Side-chain replacements in a minibinder against a streptococcal helix-turn-helix domain protein

The surface covered by the starting binder on its target, a helix-turn-helix domain protein from Streptococcus, ran from a lysine-bearing loop onto adjoining helices, where nonpolar side chains lay beside serine and threonine hydroxyls. The binder had 65 residues, arranged as two helices joined by a long loop.

Target sequence: MENQNNYFASNLKFLRQKYQMEQIDLANRLGRKSSSSVSEWERGKYTPKAGVLNDISRIFNVSLSELMTKDLSDTSSPPTETPQFRAIQRKAKILSVTDQERLLQIMDLTFQDVLNGGGDDDHDF

Starting binder sequence: SDYYERFIKFSEQAKIQYKAALEVAREREEKGEEIPEDEPGGLSPEENYRELMRLFIAEMEAELQ

Folding the sequences together gives this model.
């Protein structure tokens, strides 16, 4: 009860439930026939080895460091590094400067109220 | 900006895993239980700790790109 500082165990349970997976479903994705290891991990008994941790991070599309060190169920602050945000960053790095400018224009037009704060812009300079 | 704090937190979790792996191995040997081949090609506790730290550093380097 008072030993609730195992970030991986709670994150694993949270992510599995968020994606509506049973423990056996996750175990099968990891190449195992039994859910016993997943159950032990979620109870905080031990943490899987590095290769398995990396596989889990890829299955749920989260960073390995956050999986191990951050409470992923805490959504009270704005997410700055969602999987979608990281994918956007990677794709934007490939674009030329000109194409990045086009992307920004598309974003401004599509999400005008969110990105511009709903302000009136009466001038076309 | 919070790289140092993230490094410390990750290192602490990796050390916890290392110590837990050593305790599991000691308990199995003390009880005379057979040592399962539950992780073929698996890393020793020390090798696993180094691999975790390598993965963290690679992740941080990718973020700085």
């Amino acid at each position: 009860m008072e030993n609730q500082n195992n970030y991986f165990a709670s994150n694993l349970k949270f992510l599995r439930q968020k994606y509506q997976m049973e423990q056996i479903d996750l175990a099968n994705r990891l190449g195992r026939k039994s859910s016993s290891s997943v159950s032990e991990w979620e109870r905080g008994k031990y943490t899987p080895k590095a290769g398995v941790l990396n596989d889990i991070s890829r299955i749920f599309n989260v960073s390995l460091s956050e999986l191990m060190t951050k409470d992923l169920s805490d959504t009270s602050s704005p997410p700055t590094e969602t999987p979608q945000f990281r994918a956007i960053q990677r794709k934007a790095k490939i674009l030329s400067v000109t194409d990045q400018e086009r992307l920004l224009q598309i974003m401004d037009l599509t999400f005008q109220d969110v990105l511009n704060g709903g302000g009136d812009d009466d001038h076309d300079f | 900006s919070d790289y140092y704090e993230r490094f410390i937190k990750f290192s602490e979790q990796a050390k916890i895993q290392y110590k837990a792996a050593l305790e599991v191995a000691r308990e199995r040997e003390e009880k005379g239980e057979e040592i399962p081949e539950d992780e073929p090609g698996g890393l020793s506790p020390e090798e696993n700790y180094r691999e975790l730290m390598r993965l963290f550093i690679a992740e941080m380097e990718a973020e700085l790109q």

The binder's first helix laid F10 against target L64, S65, M68 and T69, its loop met target K49, and its second helix reached from target A50 to S63 and S65. All structures and binding outcomes described here came from computation, not from experiment. Each mutant was made from, and compared with, the best design up to that point, called the baseline.

1. L52A and L55N replaced two leucines in the binder's second helix. Both had rested on target A50, and L55 also on target L64. The mutant ranked far lower and was discarded. It could not be placed on the target with confidence. A shorter side chain and a polar one probably left this nonpolar patch poorly covered, although their effects were not separated.

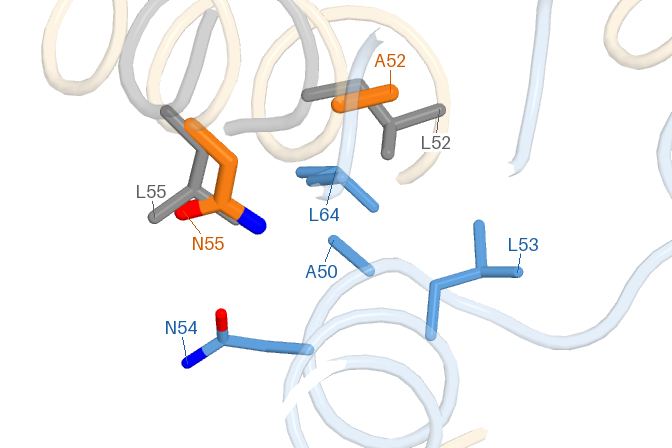
Binder L55N and L52A laid onto the baseline pose, with old side chains in gray, new ones in orange, and target A50, L53, N54 and L64 in blue. Only one of the repeated predictions is pictured each time, with dashes for its possible hydrogen bonds; the text follows the consensus of the predictions, so the two can differ.

2. Q17Y was combined with L52H. In the first helix, Q17 had lain against target T47 and hydrogen-bonded to the target backbone at T47 and P48; L52 had touched target A50. A large predicted loss followed, and the baseline stood. No reliable pose emerged. Tyrosine may have been too bulky beside the target loop, or histidine too polar for the alanine surface.

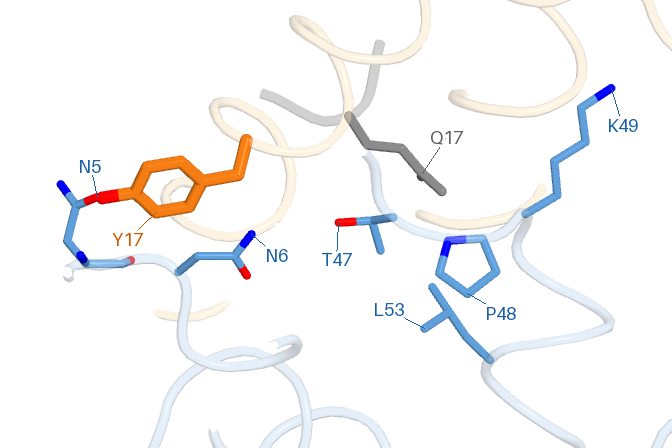
Binder Q17Y laid onto the baseline pose, near target N5, T47, P48 and K49.

3. L43P altered a loop residue whose backbone hydrogen-bonded to target K49, while E59K reversed the charge of a second-helix residue bonded to target S63 and S65 and to the backbone of target L64 and S65. This mutant ranked worse and was dropped. P43 kept the backbone bond, but K59 instead bonded to target N54 and leaned on target L64, and binder E39 lost its salt bridge to target K49. Lysine cannot accept hydrogen bonds from hydroxyls and backbone amides as glutamate does, a likely source of the loss.

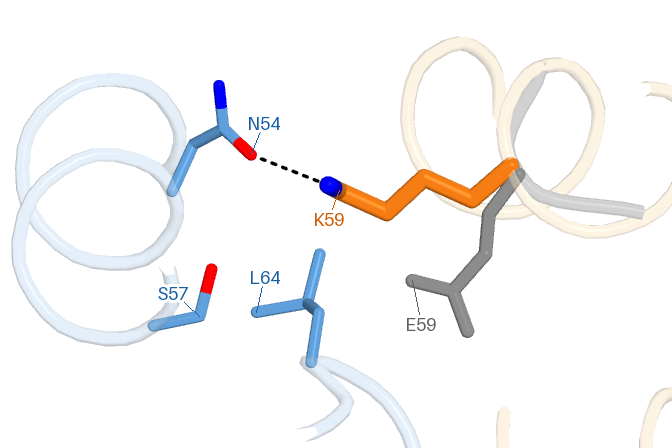
Binder E59K with target N54, S57 and L64, the baseline binder laid onto the mutant's pose.

4. I16K and Q17V changed neighbours in the first helix. I16 had made no steady target contact, whereas Q17 had touched target T47 and bonded to the backbone there and at P48. The result was a predicted gain, and both replacements entered the baseline. K16 reached target N5, and V17 stayed against target T47 without the hydrogen bonds. Binder L55 gained contact with target N54, while binder E39 lost its salt bridge. A compact nonpolar side chain may have suited the threonine's methyl group, though the lysine could equally have contributed.

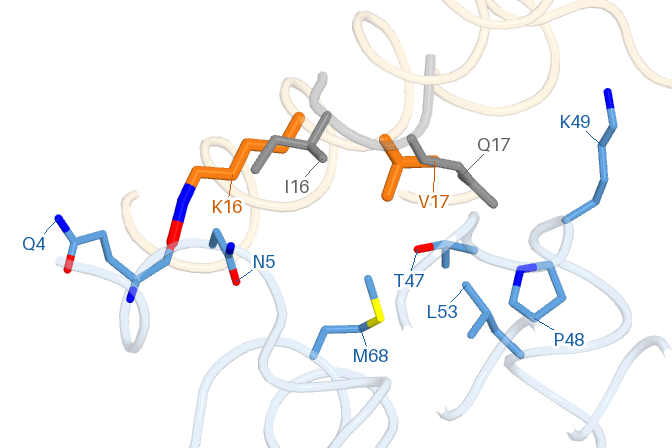
Binder Q17V and I16K beside target N5, T47, P48 and M68.

5. I8V shortened a first-helix residue with no steady target contact, and D38E lengthened a loop residue whose backbone bonded to target R32. The ranking was essentially unchanged, and neither was kept. E38 preserved the backbone bond and V8 remained off the interface, consistent with two mild replacements. Binder K16 lost its contact with target N5 at no evident cost.

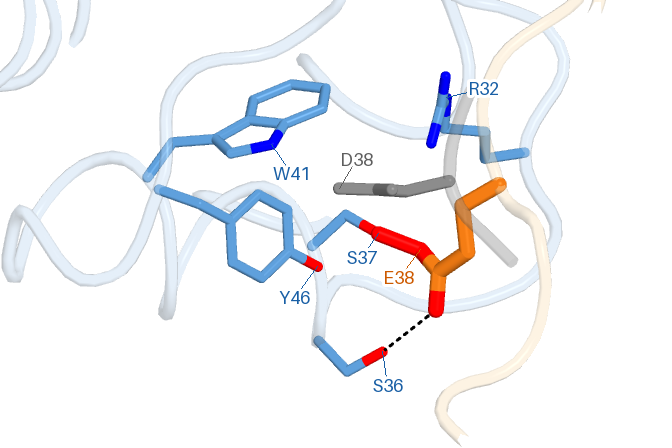
Binder D38E with target R32, S37, W41 and Y46.

6. R6E and K16I removed two positive charges from the first helix, where R6 had hydrogen-bonded to target S65 and K16 had touched target N5. The mutant was inferior by the score and was set aside. Both new residues kept those partners, but binder E59 lost its bonds to the side chains of target S63 and S65. A second carboxylate at S65 may have displaced E59, outweighing new contacts of binder Q13 with target Y7 and of E59 with target L64.

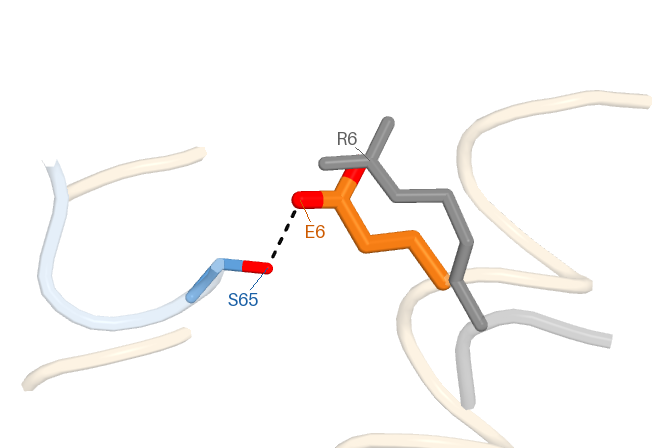
Binder R6E next to target S65.

7. D38V in the loop was paired with M60Q in the second helix. D38 had bonded through its backbone to target R32, and M60 had only grazed target S65. By the model, the mutant was far less likely to bind, so the baseline was retained. Its position on the target was uncertain. Valine, branched and uncharged, may have distorted the loop or removed an attraction to the arginine, but a role for M60Q was not excluded.

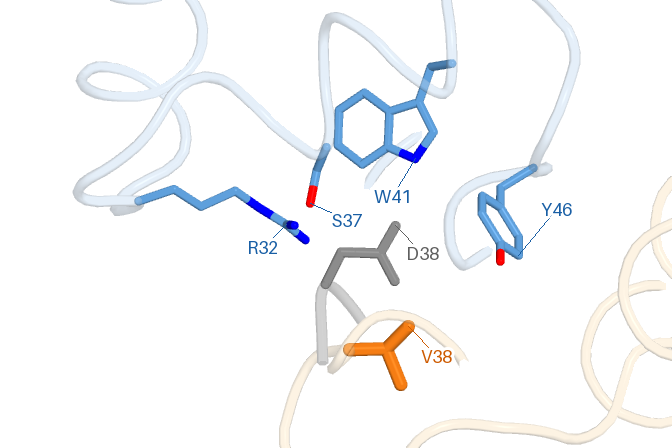
Binder D38V near target R32, S37, W41 and Y46.

8. D38T changed the same partner of target R32, and F56Y added a hydroxyl to a second-helix ring lying against target S65. The pair ranked far worse and was not adopted. T38 had no steady contact, while Y56 stayed on S65. The other contacts of binder Q13 and E59 shifted as in mutant 6, including loss of the serine side-chain bonds, and binder K16 left target N5. Position 38 may have needed an acid, since glutamate had been tolerated; alternatively, the new hydroxyl may have disturbed E59.

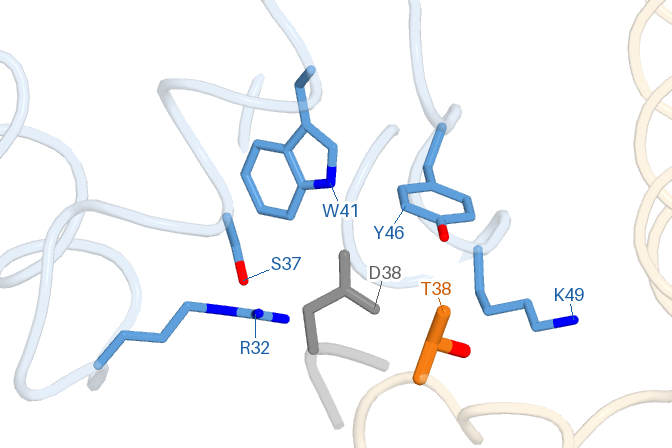
Binder D38T with target R32, S37, Y46 and K49.

9. P40V in the loop and A62L near the end of the second helix replaced residues that lacked steady target contacts. The mutant ranked higher and became the baseline. V40 found no steady partner, but L62 settled against target P83 and Q84, and binder E59 and E63 also met P83. Binder F10 lost contact with target L64, E59 stopped resting on target S63, and binder R6 came near the like-charged target R86. The leucine's reach onto a further target helix plausibly outweighed these costs, although it was not tested alone.

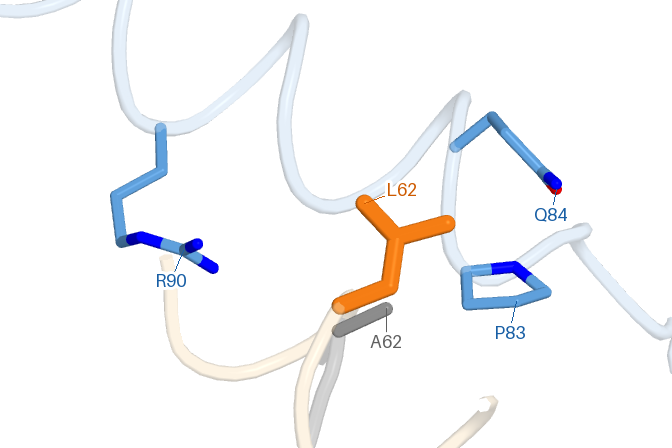
Binder A62L with target P83, Q84 and R90.

10. A20M and R28Y in the first helix, E39L in the loop and Y49F in the second helix were made together. E39 had brushed target Y46, and the others had no steady contact. This mutant was superior by the score, and all four replacements were carried forward. M20, L39 and the unchanged binder P36 gathered around target Y46. Y28 hydrogen-bonded to target E40, and the backbone of binder G41 to target K49, while F49 stayed off the interface. Enclosing the tyrosine ring in nonpolar side chains was a likely benefit, though no single replacement could be credited.

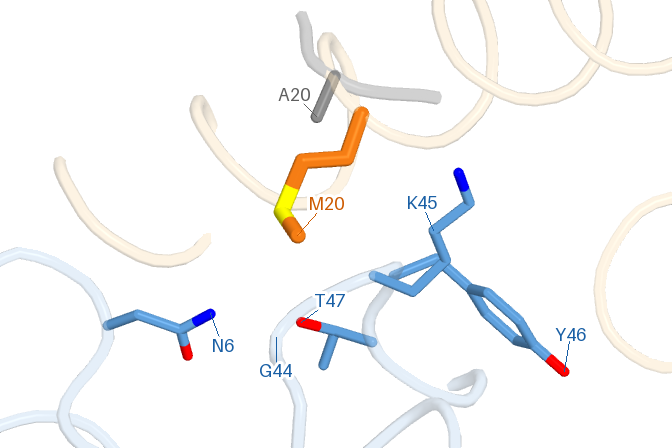
Binder A20M beside target G44, K45, Y46 and T47.

11. D2E in the first helix and A58E in the second involved no residue in steady contact with the target. The mutant ranked about level with the baseline, which was kept. Neither glutamate engaged the target, suggesting that both faced solvent, where charge is easily accommodated.

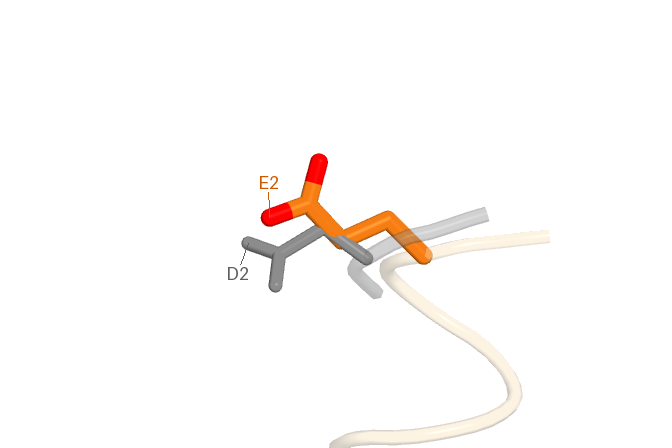
Binder D2E, with no target residue close enough to be drawn.

12. M20N, D38Y, G42A and Q65E were combined. M20 had rested on target Y46. In this baseline D38 also touched Y46, formed a salt bridge with target R32 and hydrogen-bonded to target S37. Loop residue G42 had skimmed target K49, and the backbone of the terminal Q65 had bonded to target R90. The predicted loss was large, and nothing was retained. With no dependable pose, the cause remained open, but loss of the acid at 38 fitted mutants 7 and 8, and asparagine would be expected to cover a ring less well than methionine.

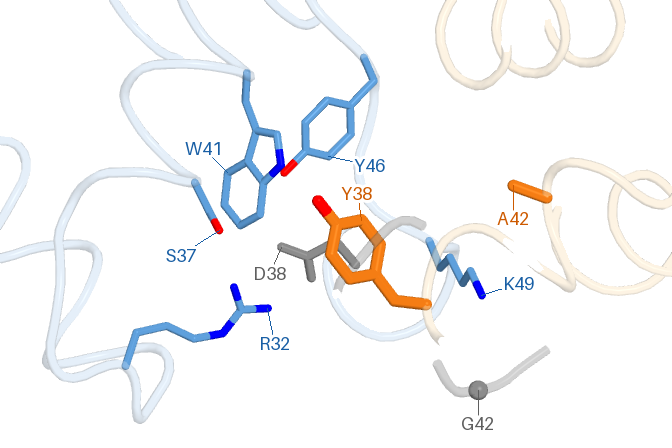
Binder D38Y and G42A laid onto the baseline pose, with target R32, S37, Y46 and K49.

13. L39E and L62A restored two starting residues. L39 had covered target Y46; L62 had lain against target P83 and Q84, its backbone bonded to target R90. The mutant ranked lower, so both leucines stayed. E39 still touched Y46 and hydrogen-bonded to it and, through its backbone, to target K49, but sat near the like-charged target E40. A62 had no steady contact. Binder P36 and D38 left Y46, and binder G41 lost its bond to K49. The new polar contacts apparently did not repay the repulsion and reduced nonpolar coverage.

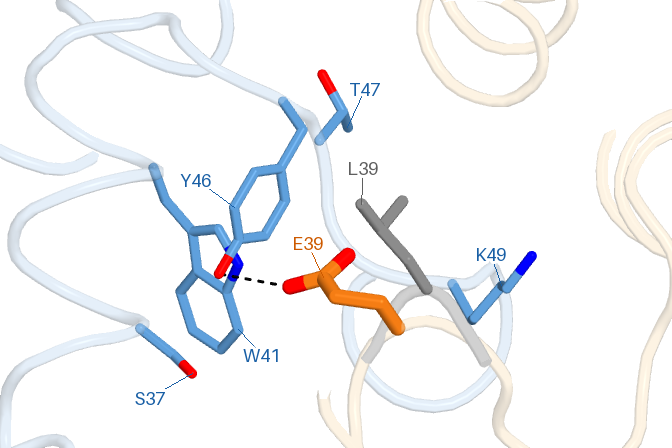
Binder L39E with target S37, W41, Y46 and K49.

14. V17I, L43F, E63D and Q65E were introduced together. V17 had touched target T47, and the L43 backbone had bonded to target K49. E63, late in the second helix, had lain against target P83 and R86, salt-bridging the latter, and the backbones of E63 and Q65 had bonded to target R90. The model rated this mutant less likely to bind, and it was dropped. I17 kept its contact, D63 kept P83 and the salt bridge, and E65 paired with target K91, but neither acid bonded to R90. F43 and binder G41 lost their bonds to K49, and binder P36 and D38 left target Y46, pointing to a loosened loop as one possible cause.

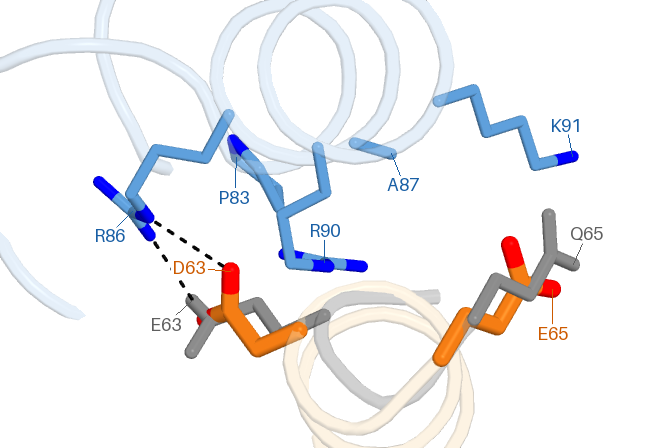
Binder E63D and Q65E with target P83, R86, R90 and K91.

15. V17T, M20Y, E51T and L62T spanned both helices. V17 had contacted target T47, M20 target Y46, E51 target A50, and L62 target P83, Q84 and R90. The combination was far inferior by the score and left the baseline in place. No trustworthy complex was obtained. Several nonpolar contacts may have suffered at once, and threonine, introduced three times, is generally a poor helix former.

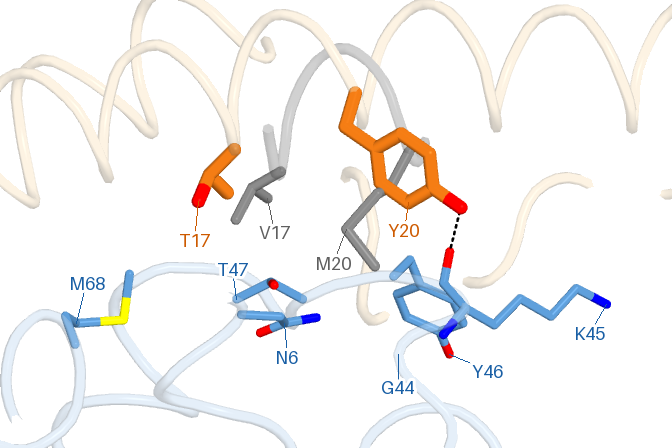
Binder M20Y and V17T near target K45, Y46, T47 and M68.

16. F7Y in the first helix accompanied A58E in the second; neither original residue had steadily touched the target. There was no appreciable predicted gain or loss, and the baseline was unchanged. Both new side chains stayed clear of the target, which probably explained why added polarity was tolerated.

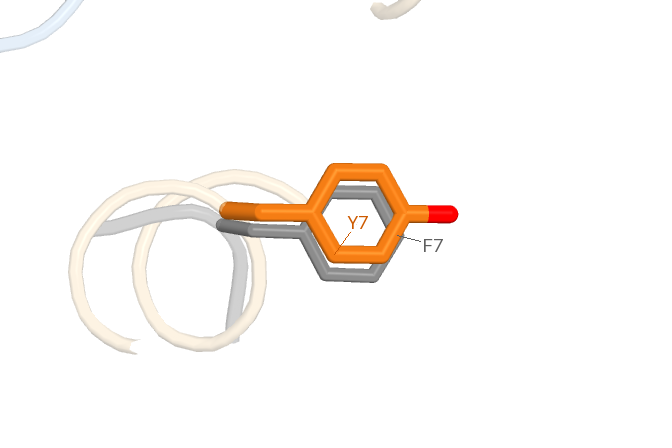
Binder F7Y, with no target residue within drawing distance.

17. L39A trimmed the loop leucine on target Y46, and E63K reversed the charge of the residue that salt-bridged target R86 and contacted target P83 and R90. The mutant ranked far worse and was discarded. Its pose could not be assigned reliably. Lysine would be expected to repel the target arginines, and alanine to leave the tyrosine more exposed; either or both could have been responsible.

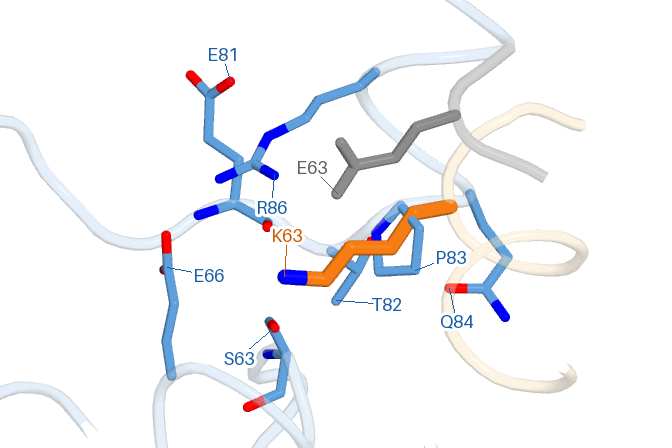
Binder E63K laid onto the baseline pose, near target E81, P83, Q84 and R86.

18. L62R and E63Y replaced adjacent second-helix residues that together had engaged target P83, Q84, R86 and R90. A large predicted loss resulted, and neither was kept. The binder shifted, and neither new residue held a steady contact. Binder E59 left target P83, and even the distant backbone bonds from binder G41 and L43 to target K49 disappeared. The leucine and glutamate may therefore have helped set the position of the whole binder.

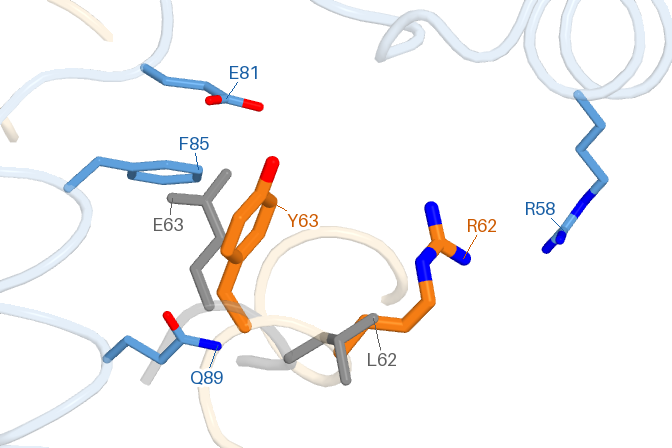
Binder E63Y and L62R with target R58, E81, F85 and Q89, the baseline binder laid onto the mutant's pose.

19. F7Y was paired with V40K. F7 had no steady target contact, and V40 in the loop had only marginally approached target K49. The mutant ranked about the same and did not replace the baseline. Y7 remained off the interface, K40 stayed at its margin, and binder D38 gained a hydrogen bond to target Y46. Position 40 seemed too peripheral for a positive charge to matter much.

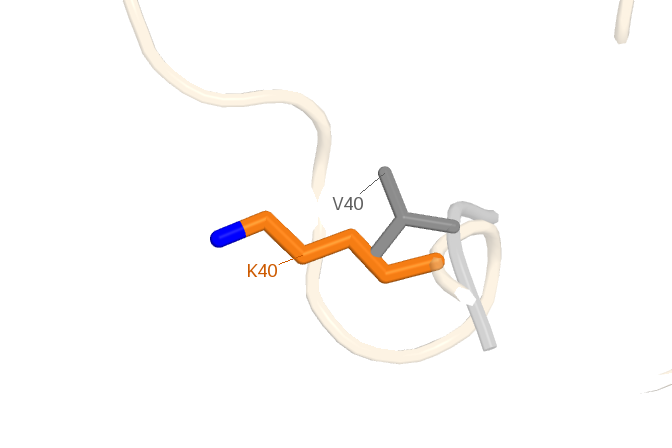
Binder V40K, with no target residue near enough to be shown.

The best design overall was mutant 10, which carried I16K, Q17V, A20M, R28Y, E39L, P40V, Y49F and A62L. It ranked far higher than the starting design, and its interface was predicted with confidence.

Final binder sequence: SDYYERFIKFSEQAKKVYKMALEVAREYEEKGEEIPEDLVGGLSPEENFRELMRLFIAEMELELQ

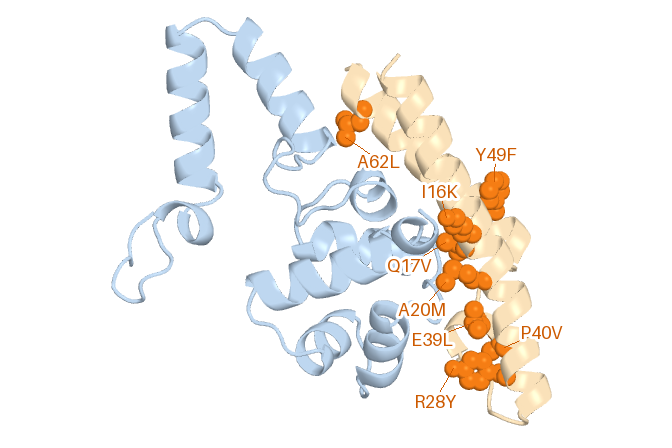
The whole final complex, with the target in pale blue, the binder in pale orange and side chains that differ from the start as orange spheres.

Taken together, the predictions favored a binder that engaged three regions, although the roles of single residues were inferred from combined replacements. At the centre, they favored leucines at binder positions 52 and 55 over target A50, and glutamate at 59 to accept hydrogen bonds from target S63 to S65. Binder F10, never replaced, and F56 supplied aromatic contacts alongside.

Around target Y46 and T47, they favored a compact nonpolar residue at binder position 17 and larger aliphatic ones, methionine and leucine, at 20 and 39. An acid at 38 facing target R32 and a loop backbone able to bond to target K49 completed this region, with binder K16 and Y28 adding hydrogen bonds at its edges. At the target helix bearing P83 and R86, they favored leucine at binder position 62 and glutamate at 63.

Binder positions 2, 7, 8, 40 and 58 tolerated the replacements tried. The changes to avoid, by the model, were small or polar residues in place of the interface leucines, loss of the acid at 38, positive charge at 59, 62 or 63, aromatic bulk at 17, 20 or 43, and new polar groups that might compete with binder E59 for target S65.